# Tuning a minibinder against a VbhA family antitoxin

The starting design is an 89-residue minibinder that lays its first helix across a VbhA family antitoxin from Janthinobacterium.

Target sequence: MPDIQPPATTDIVSLDAARQRRHYIDLANAHPAWLEIKASWALEGIELVDDNAVDAGRMIAGDITYAQLINELRIKHSRQTLSDSVAL

Starting binder: VSERARLFLQEAQLFANLFQEFIDYLEEADSSFRSDPTYRRAIRAFRRYQRNVSAFAKANGPNAERLAAKVRKQQPKVRKLFARLAARL

Predicted structure:
């Protein structure tokens, strides 16, 4: 099969993103703090998903701080939530 | 401060991040949550939890242990409030 082209930027980013995502999930699932949280939410019948583990892994790896992640999540939603509007 | 306390601080911070994500999930699933009194109470409890986690992160010695105990008590209460709201979906 011919080498069709140098990898498109999308292809390189997609592969790198997939490896990075898996790395963070593995980090979180090996961490006792994250396992405790998963167990406690499971008691309430709530199953945490891989997207939650990715964010946990980023913090565990030290690639983002707690404060940065909270701010990132607020920006991601772009809407004023009740948590942002509730003073006191 | 003990290594156990530092591990629990990390857990408490991860819990807070997760909570912020769940706020979005609830409002996307049913926008009427924004005006729901139980939801508003849960948000207020969460904000108080965040303030205590921030204080715990800065604390030393016996004050850190006291704040850790307070955060540990708050965590299941906040979780249960949101679990009840999520069950209404």

On the binder's helix 1, Leu14, Leu18, Phe19 and Phe22 meet a largely nonpolar target surface that includes Ile37, Trp41, Leu48 and Met59. Helix 4 adds contacts around the target's Glu44.

All structures and outcomes here are computed rather than measured, so real binding may differ. Each variant carries two binder substitutions and is compared with the baseline, the best design so far.

## The core of helix 1

If phenylalanine 15 were changed to threonine and glutamate 21 to tyrosine, would binding suffer?

Prediction: Yes, severely. In the baseline, Phe15 rests against target Trp41 and Glu21 hydrogen-bonds to target Asn52. The variant has no reliable placement, so the cause is unclear.

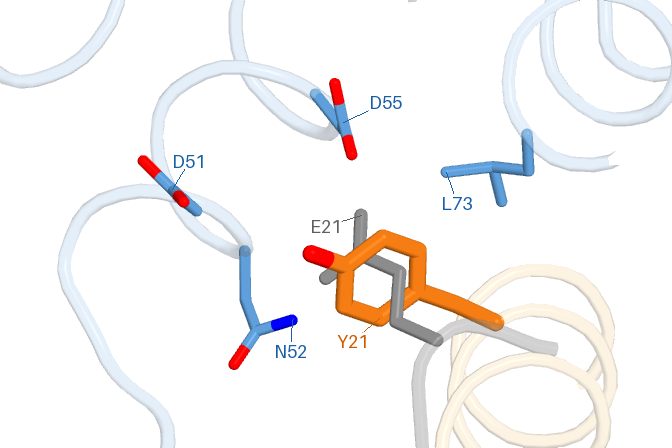
Glutamate 21 to tyrosine, old side chain gray and new orange, with target Asn52, Asp55 and Leu73 in blue. Here and below, any dashes link polar atoms that lie close in one sampled model; the text goes by what most predictions agree on, which may be fewer bonds.

Is leucine 14 to arginine, with phenylalanine 22 to tyrosine, beneficial, detrimental or neutral?

Prediction: Strongly detrimental. Leu14 normally nestles among target Ile37, Ala56 and Met59, while Phe22 meets target Trp41 and Ile46. No convincing complex emerges, plausibly because burying a charge among nonpolar groups is costly.

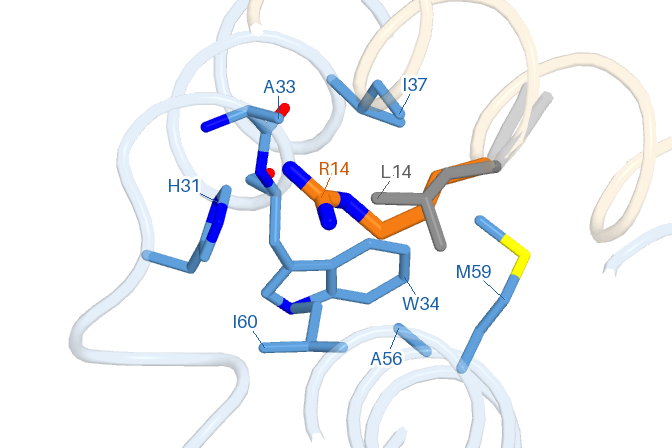
Leucine 14 to arginine, overlaid on the earlier pose near target Ile37, Ala56 and Met59.

Does glutamate 11 to lysine, with phenylalanine 15 to threonine, make a worse binder?

Prediction: No, a better one, which becomes the baseline. Lys11 keeps its predecessor's contacts with target Ala33 and Ile37 and forms a salt bridge with target Glu36. Thr15 gives up target Trp41 and only grazes Ile37. Replacing two neighboring acids with opposite charges is the likelier benefit.

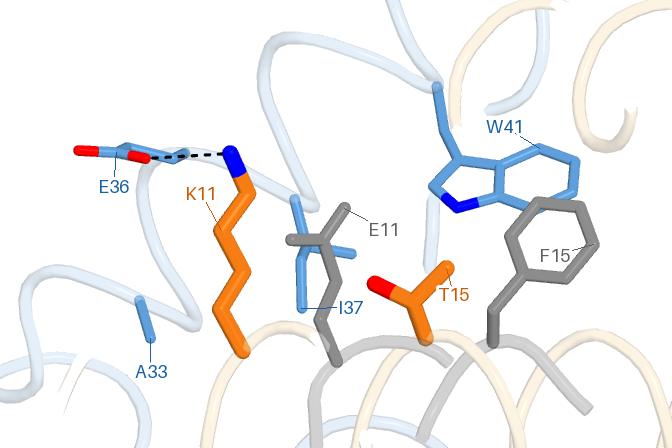
Glutamate 11 to lysine and phenylalanine 15 to threonine, with target Glu36, Ile37 and Trp41.

## Helix 1 and its supporting helices

Would binding suffer from glutamine 50 to isoleucine and alanine 83 to histidine?

Prediction: Yes, greatly. Isoleucine cannot reproduce the hydrogen bond from Gln50, on helix 3, to target Tyr66, and histidine adds bulk where Ala83 meets target Glu44. Either could matter, since the variant's placement is uncertain.

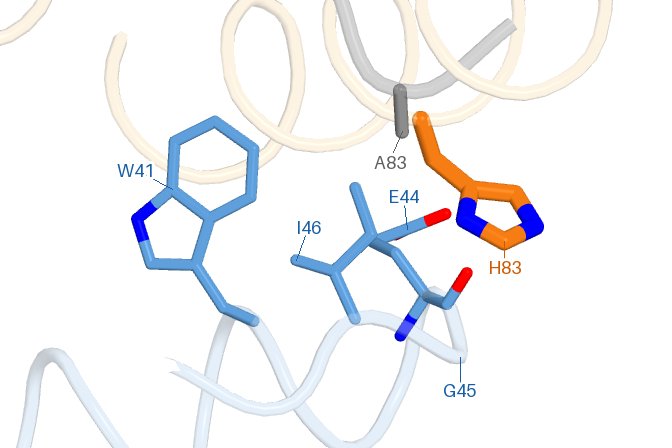
Alanine 83 to histidine, overlaid on the earlier pose near target Trp41, Glu44 and Ile46.

Which label fits leucine 14 to threonine plus asparagine 17 to tryptophan: beneficial, detrimental or neutral?

Prediction: Highly detrimental. No dependable pose remains. Threonine may underfill Leu14's nonpolar site, while tryptophan may crowd the space Asn17 occupies beside target Met59, Tyr66 and Leu69.

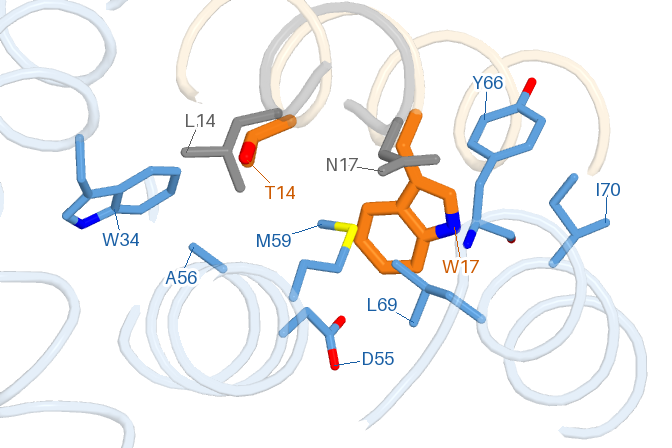
Leucine 14 to threonine and asparagine 17 to tryptophan, overlaid on the earlier pose near target Met59 and Tyr66.

Is the variant with lysine 11 to arginine and glutamate 21 to glutamine worse than the baseline?

Prediction: Yes, it is worse. Arg11 preserves the salt bridge to target Glu36. Gln21 keeps the hydrogen bond to target Asn52 and replaces a like-charge encounter with target Asp55 with another hydrogen bond. These contacts do not explain the decline.

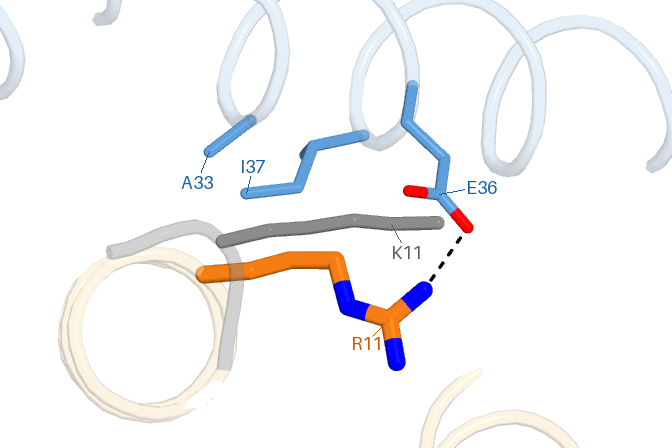
Lysine 11 to arginine, with target Ala33, Glu36 and Ile37.

If leucine 18 were changed to asparagine and lysine 80 to proline, would binding suffer?

Prediction: Yes, sharply. Leu18 sits among target Trp34, Trp41, Leu48 and Asn52, and Lys80 touches target Glu44. The variant cannot be placed reliably. Asparagine may be too polar for that pocket, and proline may disrupt helix 4.

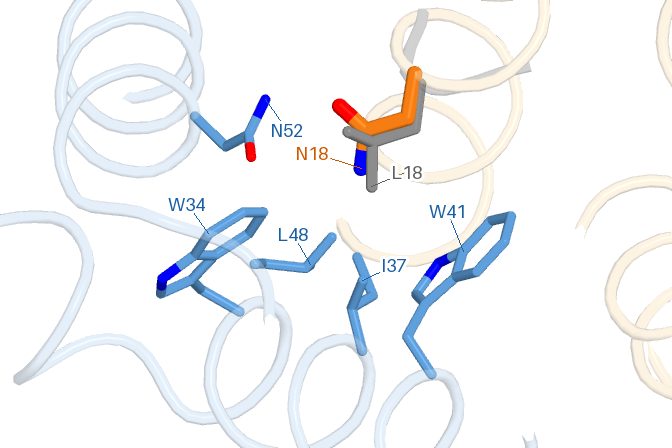
Leucine 18 to asparagine, overlaid on the earlier pose near target Trp34, Trp41 and Leu48.

Is aspartate 24 to serine, with alanine 83 to aspartate, beneficial, detrimental or neutral?

Prediction: Very detrimental. Asp24 only brushes target Leu73, Arg74 and His77, whereas Ala83 lies against target Glu44. Repulsion between that glutamate and the new Asp83 is plausible, though there is no trustworthy pose to check.

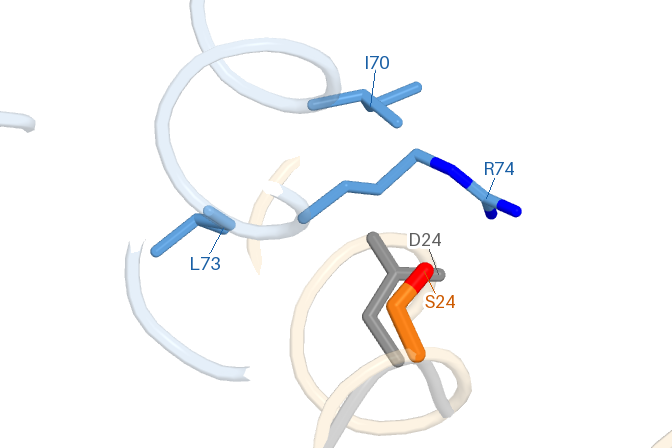
Aspartate 24 to serine, overlaid on the earlier pose near target Leu73 and Arg74.

## The charged rim

Does asparagine 17 to valine, with glutamine 20 to glutamate, bind worse than the baseline?

Prediction: No, far better, and both substitutions carry forward. Val17 loses target Met59 but offers a nonpolar surface to target Tyr66 and Leu69. Where Gln20 met only target Ile70, Glu20 also reaches target Leu73 and forms a salt bridge with Arg74. Both may help, as may new hydrogen bonds from binder Asp24 and Gln50 to target His77 and Arg74, respectively.

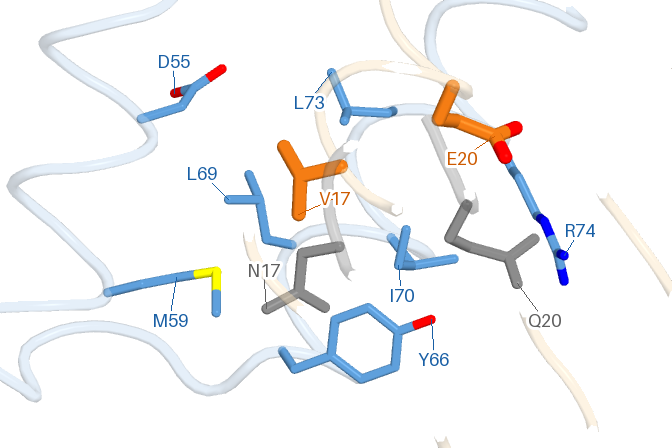
Asparagine 17 to valine and glutamine 20 to glutamate, with target Tyr66, Leu69 and Arg74.

Would arginine 47 to asparagine and alanine 83 to isoleucine hurt binding?

Prediction: No, it holds about steady, and the baseline stays. Asn47 removes a positive charge near target Arg74 but makes no lasting contact. Ile83 extends beyond target Glu44 to Trp41 and Ile46, while binder Arg79 loses target Ser40 and Glu44, perhaps cancelling any gain.

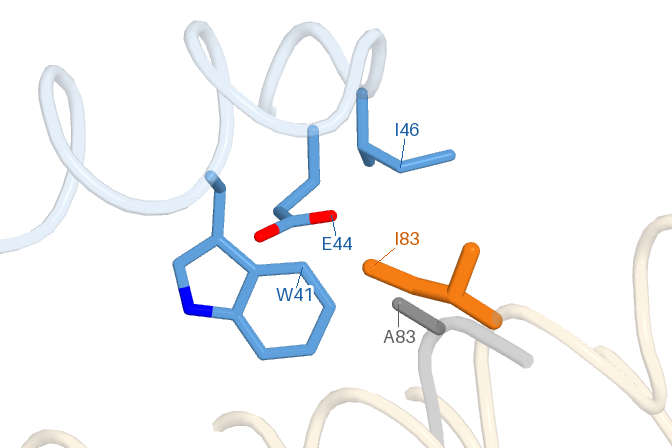
Alanine 83 to isoleucine, with target Trp41, Glu44 and Ile46.

Is glutamate 27 to glutamine, with lysine 80 to arginine, beneficial, detrimental or neutral?

Prediction: Roughly neutral, so neither is kept. Gln27 hydrogen-bonds to target His77 as Glu27 does. Arg80 turns a glancing contact with target Glu44 into a salt bridge, but binder Asp24 lets go of target His77.

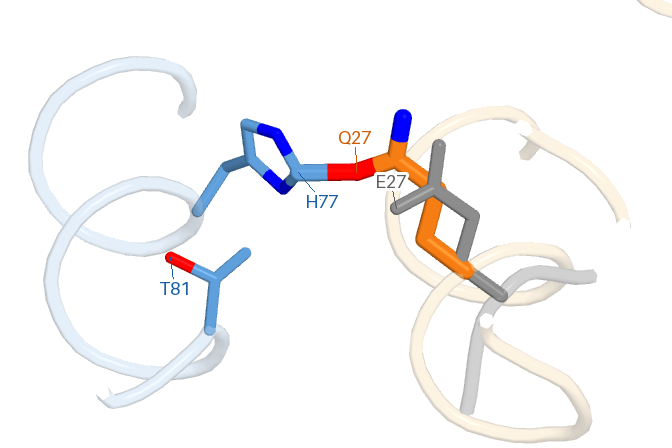
Glutamate 27 to glutamine, with target His77 and Thr81.

Is the variant with threonine 15 to glutamate and aspartate 24 to glycine a worse binder?

Prediction: No, it is better and becomes the baseline. Glu15 settles against target Ile37, which Thr15 hardly reached, and hydrogen-bonds to target Trp41. Gly24 lacks aspartate's side chain but bonds to target His77 through its backbone. Binder Lys80 also gains a salt bridge to target Glu44. Neither substitution can be credited alone.

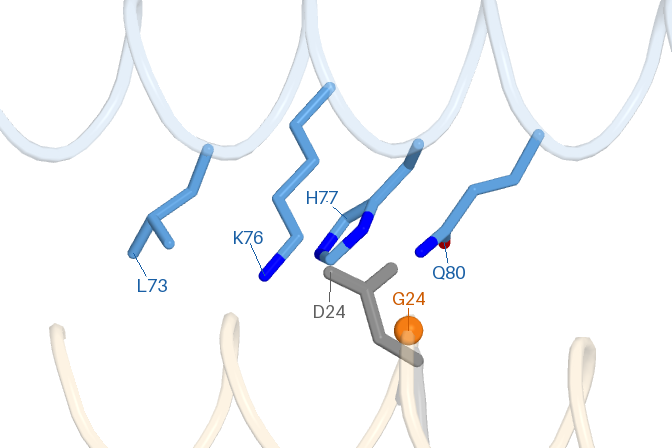
Aspartate 24 to glycine, with target Leu73, Lys76 and His77.

## Around the target's Tyr66 and Asn52

If glutamine 13 were changed to isoleucine and isoleucine 23 to histidine, would binding suffer?

Prediction: No, it stays about level, and the baseline stands. Ile13 leans on target Tyr66 as Gln13 does, and His23 loses only a faint contact with target His77, so little seems to be at stake.

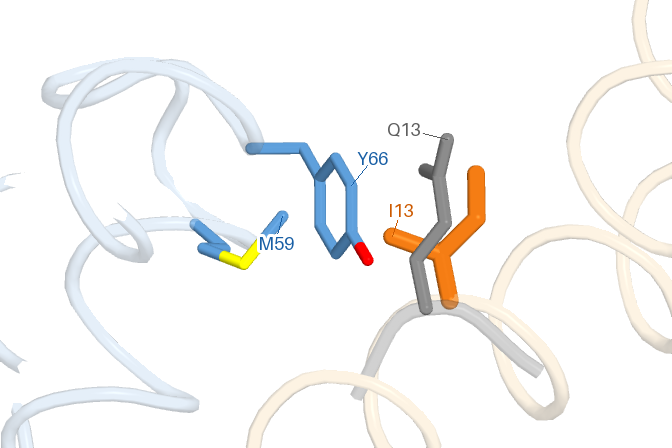
Glutamine 13 to isoleucine, with target Met59 and Tyr66.

Which label fits glutamate 21 to tyrosine plus glutamine 50 to tyrosine: beneficial, detrimental or neutral?

Prediction: About neutral, and neither carries forward. Tyr21 rests on target Asn52 instead of hydrogen-bonding to it. Tyr50 trades hydrogen bonds with target Tyr66 and Arg74 for packing against Tyr66 and Ile70. The new packing may offset the lost bonds.

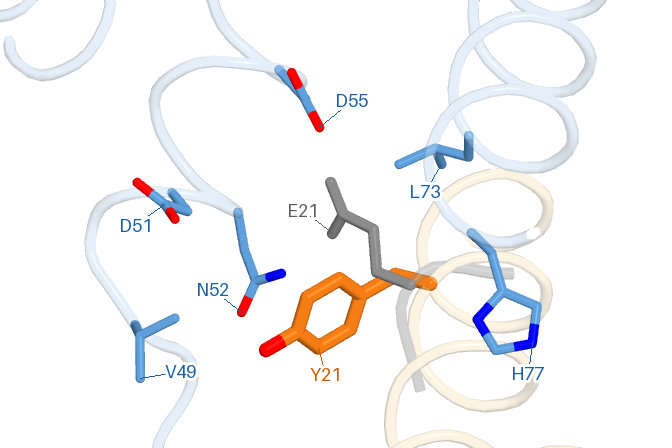
Glutamate 21 to tyrosine, with target Asn52, Asp55 and Leu73.

Does glutamine 13 to valine, with leucine 18 to serine, bind worse than the baseline?

Prediction: Yes, far worse. Val13 retains target Tyr66 and adds Met59, but Ser18 scarcely reaches target Trp34, Trp41 and Leu48, which enclose Leu18. An underfilled nonpolar pocket is the likely cause.

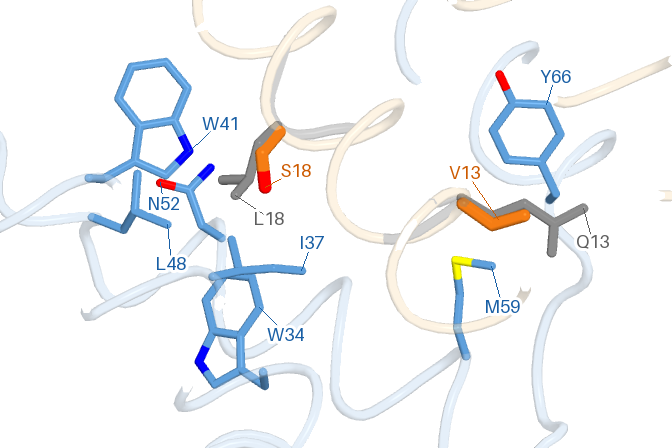
Leucine 18 to serine and glutamine 13 to valine, with target Trp34, Trp41 and Tyr66.

Would binding suffer from glutamate 21 to aspartate and arginine 79 to tyrosine?

Prediction: Yes, heavily. Asp21 keeps target Asn52 and Leu73 and adds bonds to target Lys76 and His77. Tyr79 retains target Ser40 and Trp41 but loses Glu44. Binder Lys80 also loses its salt bridge, and binder Glu15 its hydrogen bond. These losses may outweigh the gains.

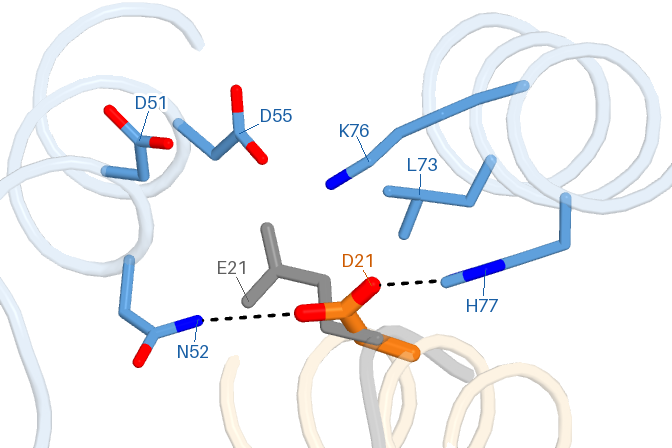
Glutamate 21 to aspartate, with target Asn52, Lys76 and His77.

## The whole interface

The best design carries Lys11, Glu15, Val17, Glu20 and Gly24. It is predicted to bind far better than the start, with a confidently modelled interface.

Final binder: VSERARLFLQKAQLEAVLFEEFIGYLEEADSSFRSDPTYRRAIRAFRRYQRNVSAFAKANGPNAERLAAKVRKQQPKVRKLFARLAARL

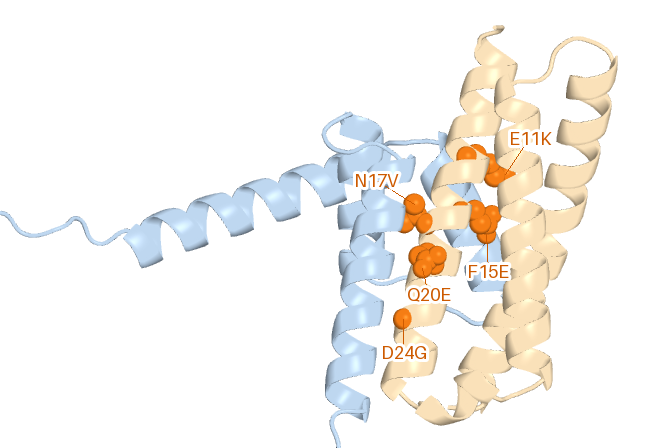
The final complex, target pale blue and binder pale orange, with side chains that differ from the start as orange spheres.

The predictions favor a nonpolar core on binder helix 1: Leu14 against target Ile37 and Met59, Val17 against target Tyr66 and Leu69, and Leu18, Phe19 and Phe22 around target Trp41. Around it, they favor complementary charges, with binder Lys11, Glu20 and Lys80 facing target Glu36, Arg74 and Glu44, respectively, and a hydrogen bond from binder Glu15 to target Trp41.

They argue against polar or charged replacements at binder positions 14 and 18, tryptophan at 17, and tyrosine at 79, proline at 80, or aspartate or histidine at 83, all near target Glu44 on helix 4. Because the substitutions come in pairs, each single-position preference remains an inference.